The target is sulfopyruvate decarboxylase from Methanobacteriales, or possibly one domain of it. The site addressed by the nanobody binder spans helices and loops, mixing charged side chains, hydrophobic patches and exposed backbone. All structures and binding effects described here are computed predictions, and none has been measured.

Target sequence: MDSSEAVYQGLKSAGINFIVSVPCVNLGKILEIIDEDEDIIHVPVTREEEGLGICAGAYFGGKKTAILMQNSGLGNCVNALGSLYQLYSLPIVMIMSHRGTEGEPIVGQVPMGKATPKVLDAMELEYFNPKNPTDAKGIISKSWDLSVDKGSPISILLDINYW

Starting nanobody: EVQLVESGGGVVQPGGSLRLSCAASGFTLGDHQMYWYRQAAGIERELIASINPVGITRYADSVKGRFTISRDNSENTMYLQMNSLRAEDTGLYYCVKYRHSLSSTVDTRGQYHWGQGTLVTVSS

Modelled complex:
């Protein structure tokens, strides 16, 4: 199963119908597939924190929401994740292309690559790191319901070797 | 060291009530999102209630309207008031706190601190 198709199928099975994105190389294929799906509203944004605000509004409007982003954007999300999502117990599925892990060719990605799991742990935000398309589809398909049940964001970290 | 100790389980008739307690030590309970899970024999663990630091609560549909989660921050203790108990409520009840991931897996059980559980039996 193609790595990008597996993510799309997981999101579709989860019932996600509202997606915010900040484009990056590894997300290109997924975003093309999403743009062809008439049942999904896709809102590209320039900053991840803006996307979190938009997804909160969409959730109040009855949508099932995901944000697709690179892990480096987690740094501009910390306040919104704490003061909006955790404060009000709001759900969201966060799909992160996790750069700066083993095999990373760009040294500038390494500091946030190492920090990403630690920031999530410090905020007590649950994450999964599936290693193959089958596992990614499986956990993503359950992630919205898990996020709602826990009243907290759920993150899926997809590292260099996943793509 | 984080410790979670559940108590208050027992045998009760259908329609009865029980109040479970979770005494916490090693952390300030009111600063964290806290959970109640239960497990019937042969079934996966079920998240049934949660409370966040500001007091927002959530319930599984199976218990909504019958169970109430609460806490007393001065006693560092969380509670589950269970009313109108049914046979399907039988199981081990766990107090749960997020721990953190020591390794990235698809199995989340190691990401939480779990108490040892208190047994609730609903039978005539």
């Amino acid at each position: 199963m193609d790595s990008s198709e597996a993510v799309y199928q997981g999101l579709k099975s989860a019932g996600i119908n509202f997606i915010v994105s900040v484009p990056c190389v590894n997300l290109g294929k997924i975003l093309e597939i999403i743009d062809e799906d008439e049942d999904i509203i896709h809102v590209p944004v320039t900053r991840e924190e803006e996307g979190l605000g938009i997804c909160a509004g969409a959730y109040f409007g009855g949508k099932k929401t995901a944000i697709l982003m690179q892990n480096s954007g987690l740094g501009n999300c910390v306040n919104a994740l704490g003061s909006l999502y955790q404060l009000y117990s709001l759900p969201i599925v966060m799909i992160m292309s996790h750069r700066g892990t083993e095999g990373e060719p760009i040294v500038g990605q390494v500091p946030m690559g190492k920090a990403t799991p630690k920031v999530l742990d410090a905020m007590e935000l649950e994450y999964f790191n599936p290693k193959n398309p089958t596992d990614a589809k499986g956990i993503i398909s359950k992630s919205w319901d898990l996020s709602v049940d826990k009243g907290s964001p759920i993150s899926i970290l997809l590292d260099i070797n996943y793509w | 060291e984080v410790q979670l100790v559940e108590s208050g389980g027992g045998v009760v008739q259908p329609g009865g009530s029980l109040r479970l307690s979770c005494a916490a030590s090693g952390f300030t309970l009111g600063d964290h999102q806290m959970y109640w899970y239960r497990q019937a024999a042969g079934i996966e663990r079920e998240l049934i209630a949660s409370i966040n630091p500001v007091g927002i609560t959530r319930y599984a549909d199976s218990v909504k309207g019958r169970f109430t989660i609460s806490r007393d921050n001065s006693e560092n203790t969380m509670y589950l008031q269970m009313n109108s108990l049914r046979a399907e409520d039988t199981g081990l009840y766990y107090c749960v706190k997020y721990r953190h991931s020591l390794s990235s897996t698809v199995d989340t059980r190691g990401q939480y601190h779990w108490g040892q559980g208190t047994l609730v039996t609903v039978s005539s």

Residues are numbered sequentially along each chain. Each design is made from the template, the best sequence so far.

## Design 1: positions 97 and 101

The binder bearing lysine 97 to glycine and serine 101 to lysine is predicted to fall far below the template. In the template, Lys97 forms a salt bridge with target Glu124, while Ser101 hydrogen-bonds through its backbone to target Asp121 and touches Tyr127. The variant cannot be placed reliably, so the missing bridge is only a plausible cause.

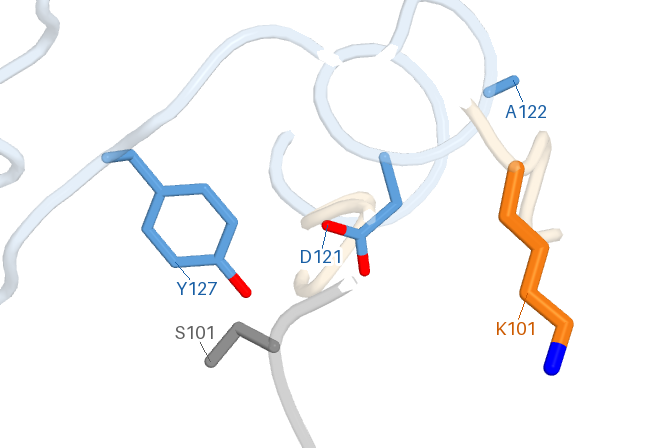
Serine 101 (gray) to lysine (orange), overlaid on the template's pose, with target Asp121, Ala122 and Tyr127 in blue. These views use one predicted model apiece and draw its polar contacts as dashes; the text counts only contacts that most of the models share.

## Design 2: position 97

Changing lysine 97 to tyrosine is computed to destabilize binding. The tyrosine finds no consistent partner, which suggests that an uncharged ring cannot replace the positive charge facing target Glu124.

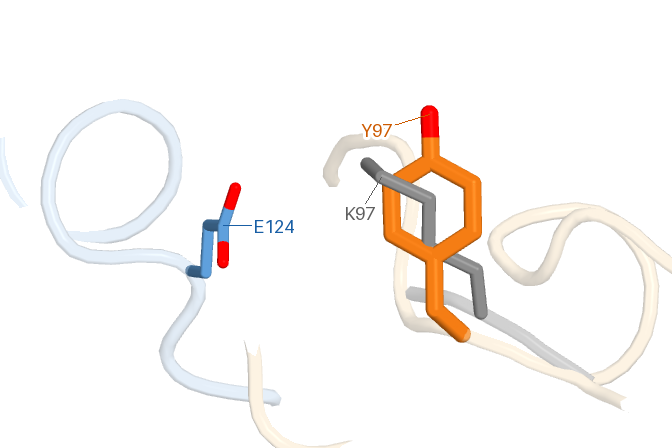
Lysine 97 to tyrosine, with target Glu124.

## Design 3: positions 35 and 111

Tyrosine 35 to glutamine, with glutamine 111 to lysine, impairs predicted binding. Binder position 35 trades packing against target Lys150 for a hydrogen bond, while the new Lys111 meets target Glu126 and bonds to the Tyr127 backbone. Exposed hydrogen bonds compete with water and may not repay the lost aromatic packing.

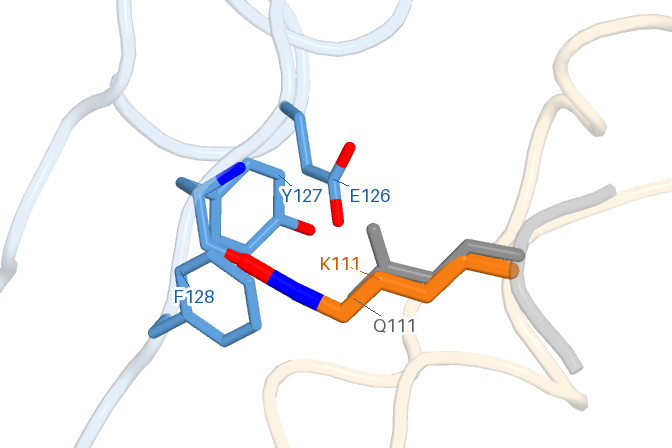
Glutamine 111 to lysine, with target Glu126, Tyr127 and Phe128.

## Design 4: position 101

With serine 101 changed to glycine, the binder is expected to bind about as strongly as before. Its backbone bond to target Asp121 persists, and another replaces the packing against Tyr127. Binder Ser103 also gains a backbone bond to target Asn129, but the substitution is not retained.

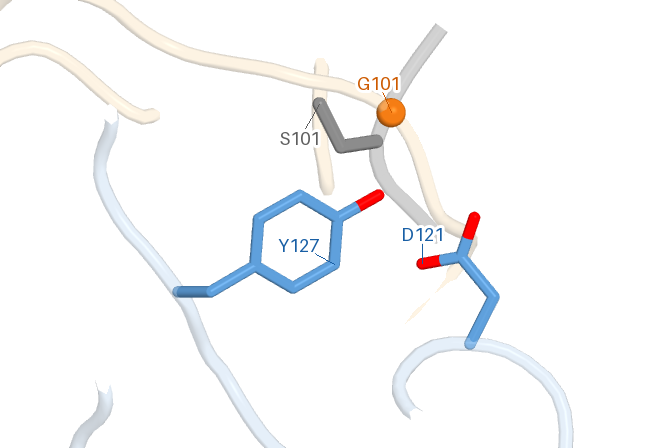
Serine 101 to glycine, with target Asp121 and Tyr127.

## Design 5: positions 56 and 104

The binder bearing isoleucine 56 to leucine and serine 104 to threonine is predicted to perform like the template. Leu56 keeps the hydrophobic contact with target Tyr88 and reaches Ser89, to which binder Asn52 gains a hydrogen bond. Thr104 only grazes target Asn129, where serine packs. These small changes may cancel, and the template stands.

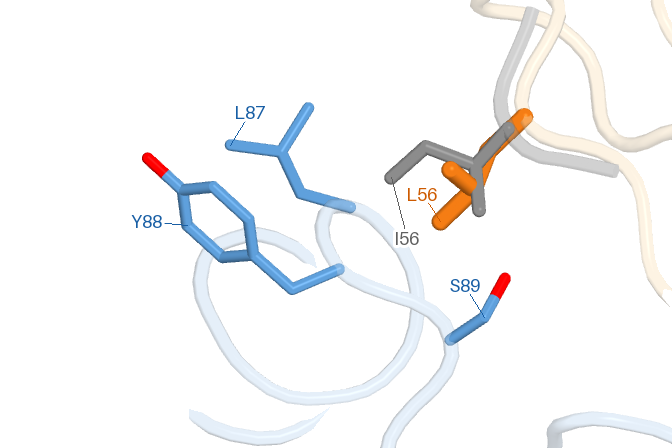
Isoleucine 56 to leucine, with target Leu87, Tyr88 and Ser89.

## Design 6: positions 54 and 58

For valine 54 to tryptophan with arginine 58 to serine, the computed effect on binding is strongly destabilizing. In the template, Val54 rests on target Leu87, while Arg58 bonds to the backbone of target Ser89 and touches Gly151. No dependable binding geometry emerges for the variant; tryptophan's bulk or serine's short reach could be responsible.

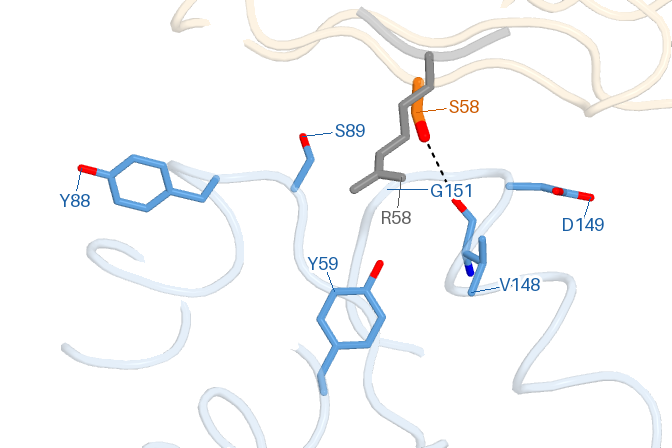
Arginine 58 to serine, with target residues including Ser89, Val148 and Gly151.

## Design 7: positions 98 and 111

Tyrosine 98 to aspartate, with glutamine 111 to serine, severely impairs predicted binding. The template's Tyr98 hydrogen-bonds to target Asp121 and lies against Glu124 and Glu126, whereas its Gln111 is peripheral. Aspartate would plausibly be repelled by this acidic patch, although the modelled complex is too uncertain to show it.

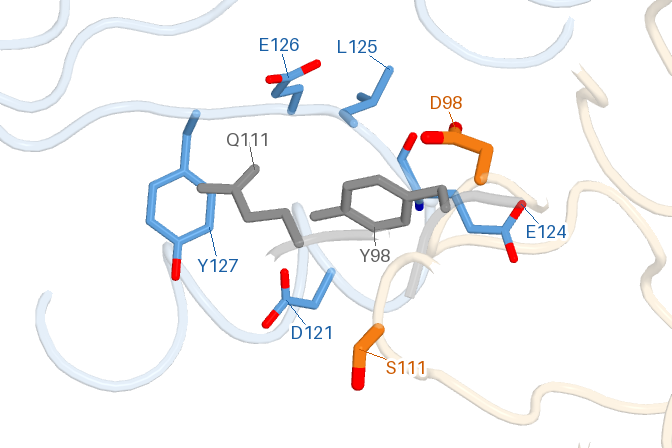
Tyrosine 98 to aspartate and glutamine 111 to serine, overlaid on the template's pose, with target Asp121, Glu124 and Glu126.

## Design 8: positions 100 and 106

With histidine 100 changed to glycine and valine 106 to leucine, the binder is expected to bind more strongly. Position 106 moves from target Pro130 to the helical Ile139 and Lys142, whose nonpolar surfaces may suit the longer leucine. Gly100 largely gives up histidine's contact with target Asp121. Binder Tyr98 loses its bond to that aspartate but reaches target Leu125, and binder Leu102 settles against target Tyr127 and Asn129. Both substitutions enter the template, their separate contributions unresolved.

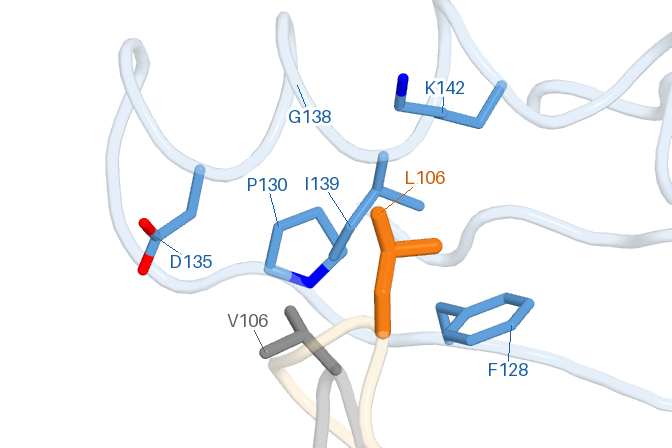
Valine 106 to leucine, with target residues including Pro130, Ile139 and Lys142.

## Design 9: positions 102 and 104

The binder bearing leucine 102 to serine and serine 104 to threonine is predicted to outperform the template by a wide margin. Ser102 keeps contact with target Tyr127 but releases Asn129, and Thr104 exchanges a backbone bond to target Asn129 for packing against Lys131. Binder Ser103 now touches target Phe128, while binder Tyr37 loses its bond to target Lys150. Together the substitutions may seat CDR3 better, and both are carried forward.

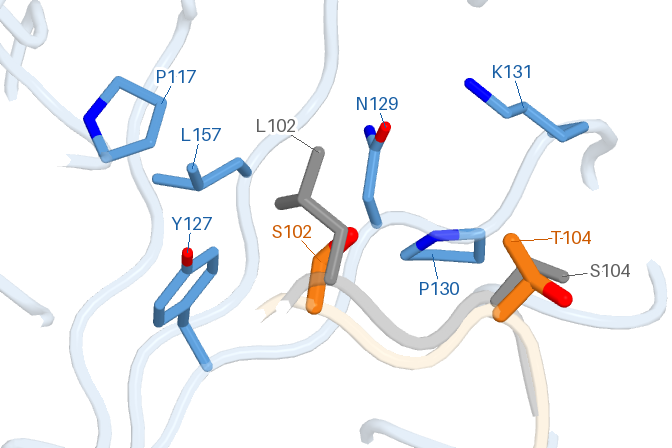
Leucine 102 to serine and serine 104 to threonine, with target residues including Tyr127, Asn129 and Lys131.

## Design 10: position 101

On this template, serine 101 to glycine is computed to stabilize binding, and it is retained. Both residues make the same backbone bond to target Asp121, so the contacts do not explain the gain. Since the substitution is neutral in design 4, glycine's flexibility may help only in the altered loop.

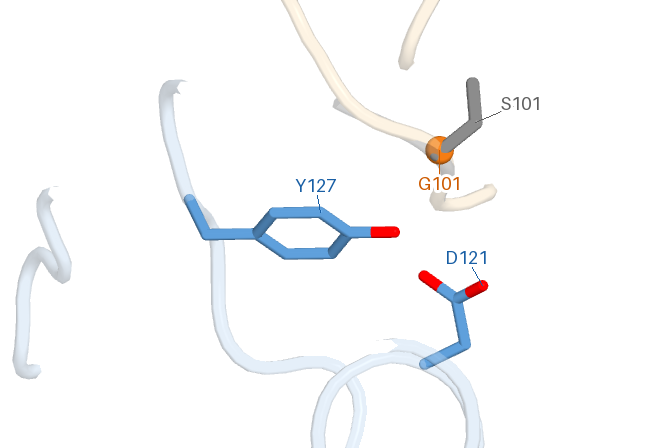
Serine 101 to glycine, with target Asp121 and Tyr127.

## Design 11: positions 104 and 111

Threonine 104 to serine, with glutamine 111 to leucine, weakens predicted binding. Ser104 recovers the backbone bond to target Asn129 but leaves Lys131. Binder Ser103 also loses target Phe128, and binder Asn52 its bond to target Ser89. Neither residue at position 111 holds a lasting contact, which points to threonine's missing methyl group without isolating it.

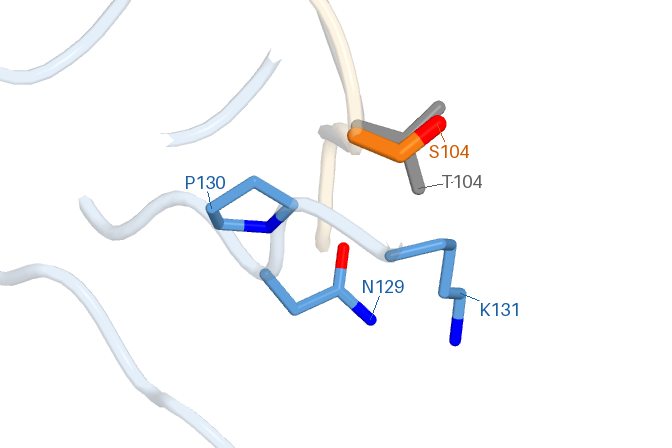
Threonine 104 to serine, with target Asn129, Pro130 and Lys131.

## Design 12: positions 52 and 103

With asparagine 52 changed to isoleucine and serine 103 to tyrosine, the binder is expected to bind far less strongly. Asn52 hydrogen-bonds to target Ser89 and the backbone of Gln86 and Leu87, whereas isoleucine merely rests against Leu87. Binder Ile56 also loses target Tyr88. Tyr103 keeps serine's contacts and adds target Glu126, so the lost amide is the likelier cause.

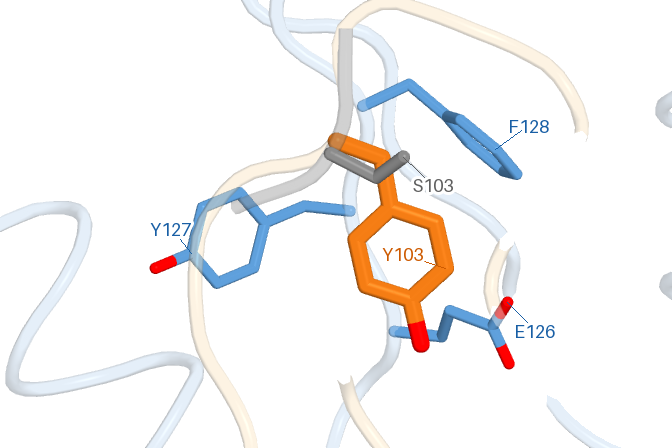
Serine 103 to tyrosine, with target Glu126, Tyr127 and Phe128.

## Design 13: position 102

The binder bearing serine 102 to asparagine is predicted to match the template. Asparagine still lies against target Tyr127, though without serine's backbone hydrogen bond. Either small polar residue appears acceptable, and serine stays.

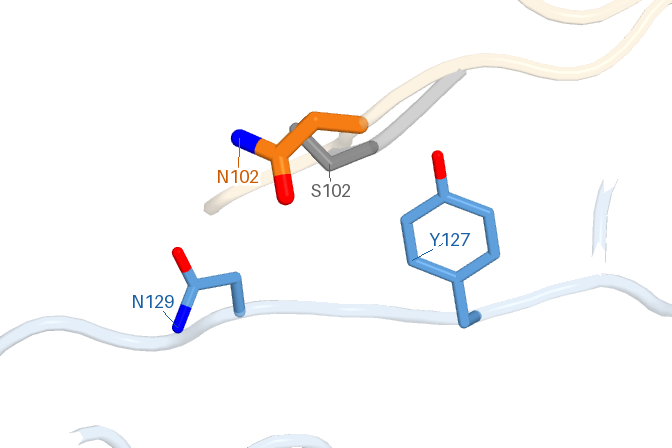
Serine 102 to asparagine, with target Tyr127 and Asn129.

## Design 14: positions 56 and 98

For isoleucine 56 to threonine with tyrosine 98 to tryptophan, the computed effect on binding is destabilizing. The smaller, more polar Thr56 loses target Tyr88, while Trp98 keeps target Glu124 and Glu126 but loses Leu125. Binder Asn52 also drops its bond to the target Leu87 backbone. Poorer packing at either position could account for the decline.

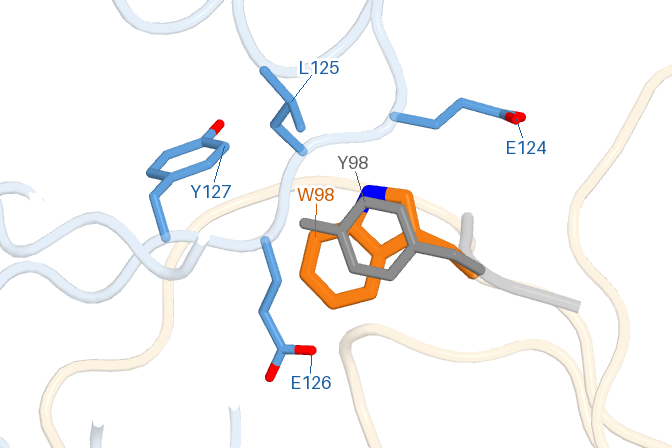
Tyrosine 98 to tryptophan, with target Glu124, Leu125, Glu126 and Tyr127.

## Design 15: position 103

Serine 103 to asparagine leaves predicted binding essentially unchanged and is not adopted. Packing against target Phe128 and backbone pairing with Asn129 persist, joined by another backbone bond to Asn129. The pairing survives with serine, tyrosine and asparagine, suggesting that this position works largely through its main chain.

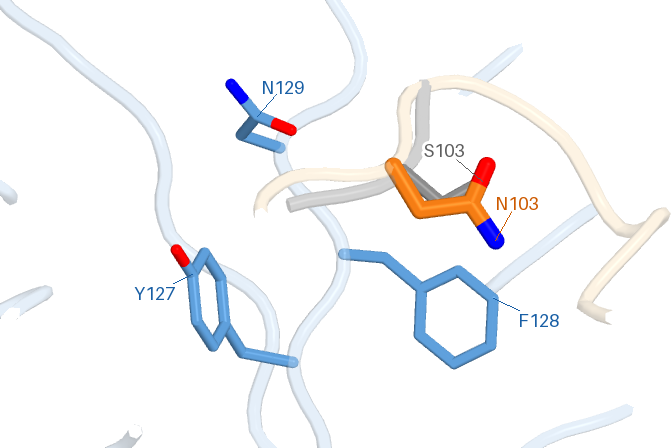
Serine 103 to asparagine, with target Tyr127, Phe128 and Asn129.

## What the predictions favor

Design 10 ranks highest, far above the start, with a confidently modelled interface. It carries histidine 100 to glycine, serine 101 to glycine, leucine 102 to serine, serine 104 to threonine and valine 106 to leucine.

Final sequence: EVQLVESGGGVVQPGGSLRLSCAASGFTLGDHQMYWYRQAAGIERELIASINPVGITRYADSVKGRFTISRDNSENTMYLQMNSLRAEDTGLYYCVKYRGGSSTTLDTRGQYHWGQGTLVTVSS

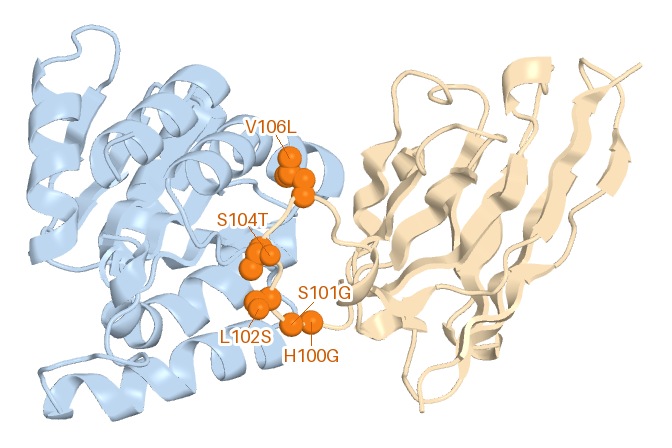
The final complex, with the target pale blue, the binder pale orange and side chains differing from the start as orange spheres.

Against the target's acidic stretch from Asp121 to Glu126, the predictions favor a positive charge at binder position 97 and tyrosine at 98. Along the target loop running to Lys131, they favor compact CDR3 residues in combination: glycines at 100 and 101, serine or asparagine at 102 and 103, and threonine at 104. Leucine at binder position 106 then reaches the neighboring helix.

Around target Leu87 and Tyr88, the preferred binder has a hydrogen-bonding amide at 52, valine at 54 and a branched hydrophobic residue at 56. It also keeps Arg58 against the target backbone and Tyr35 against target Lys150.

The clearest change to avoid is removing the charge at binder position 97. Aspartate at 98, isoleucine at 52, tryptophan at 54 and serine at 58 all accompany large predicted losses, although each is tested only alongside another substitution.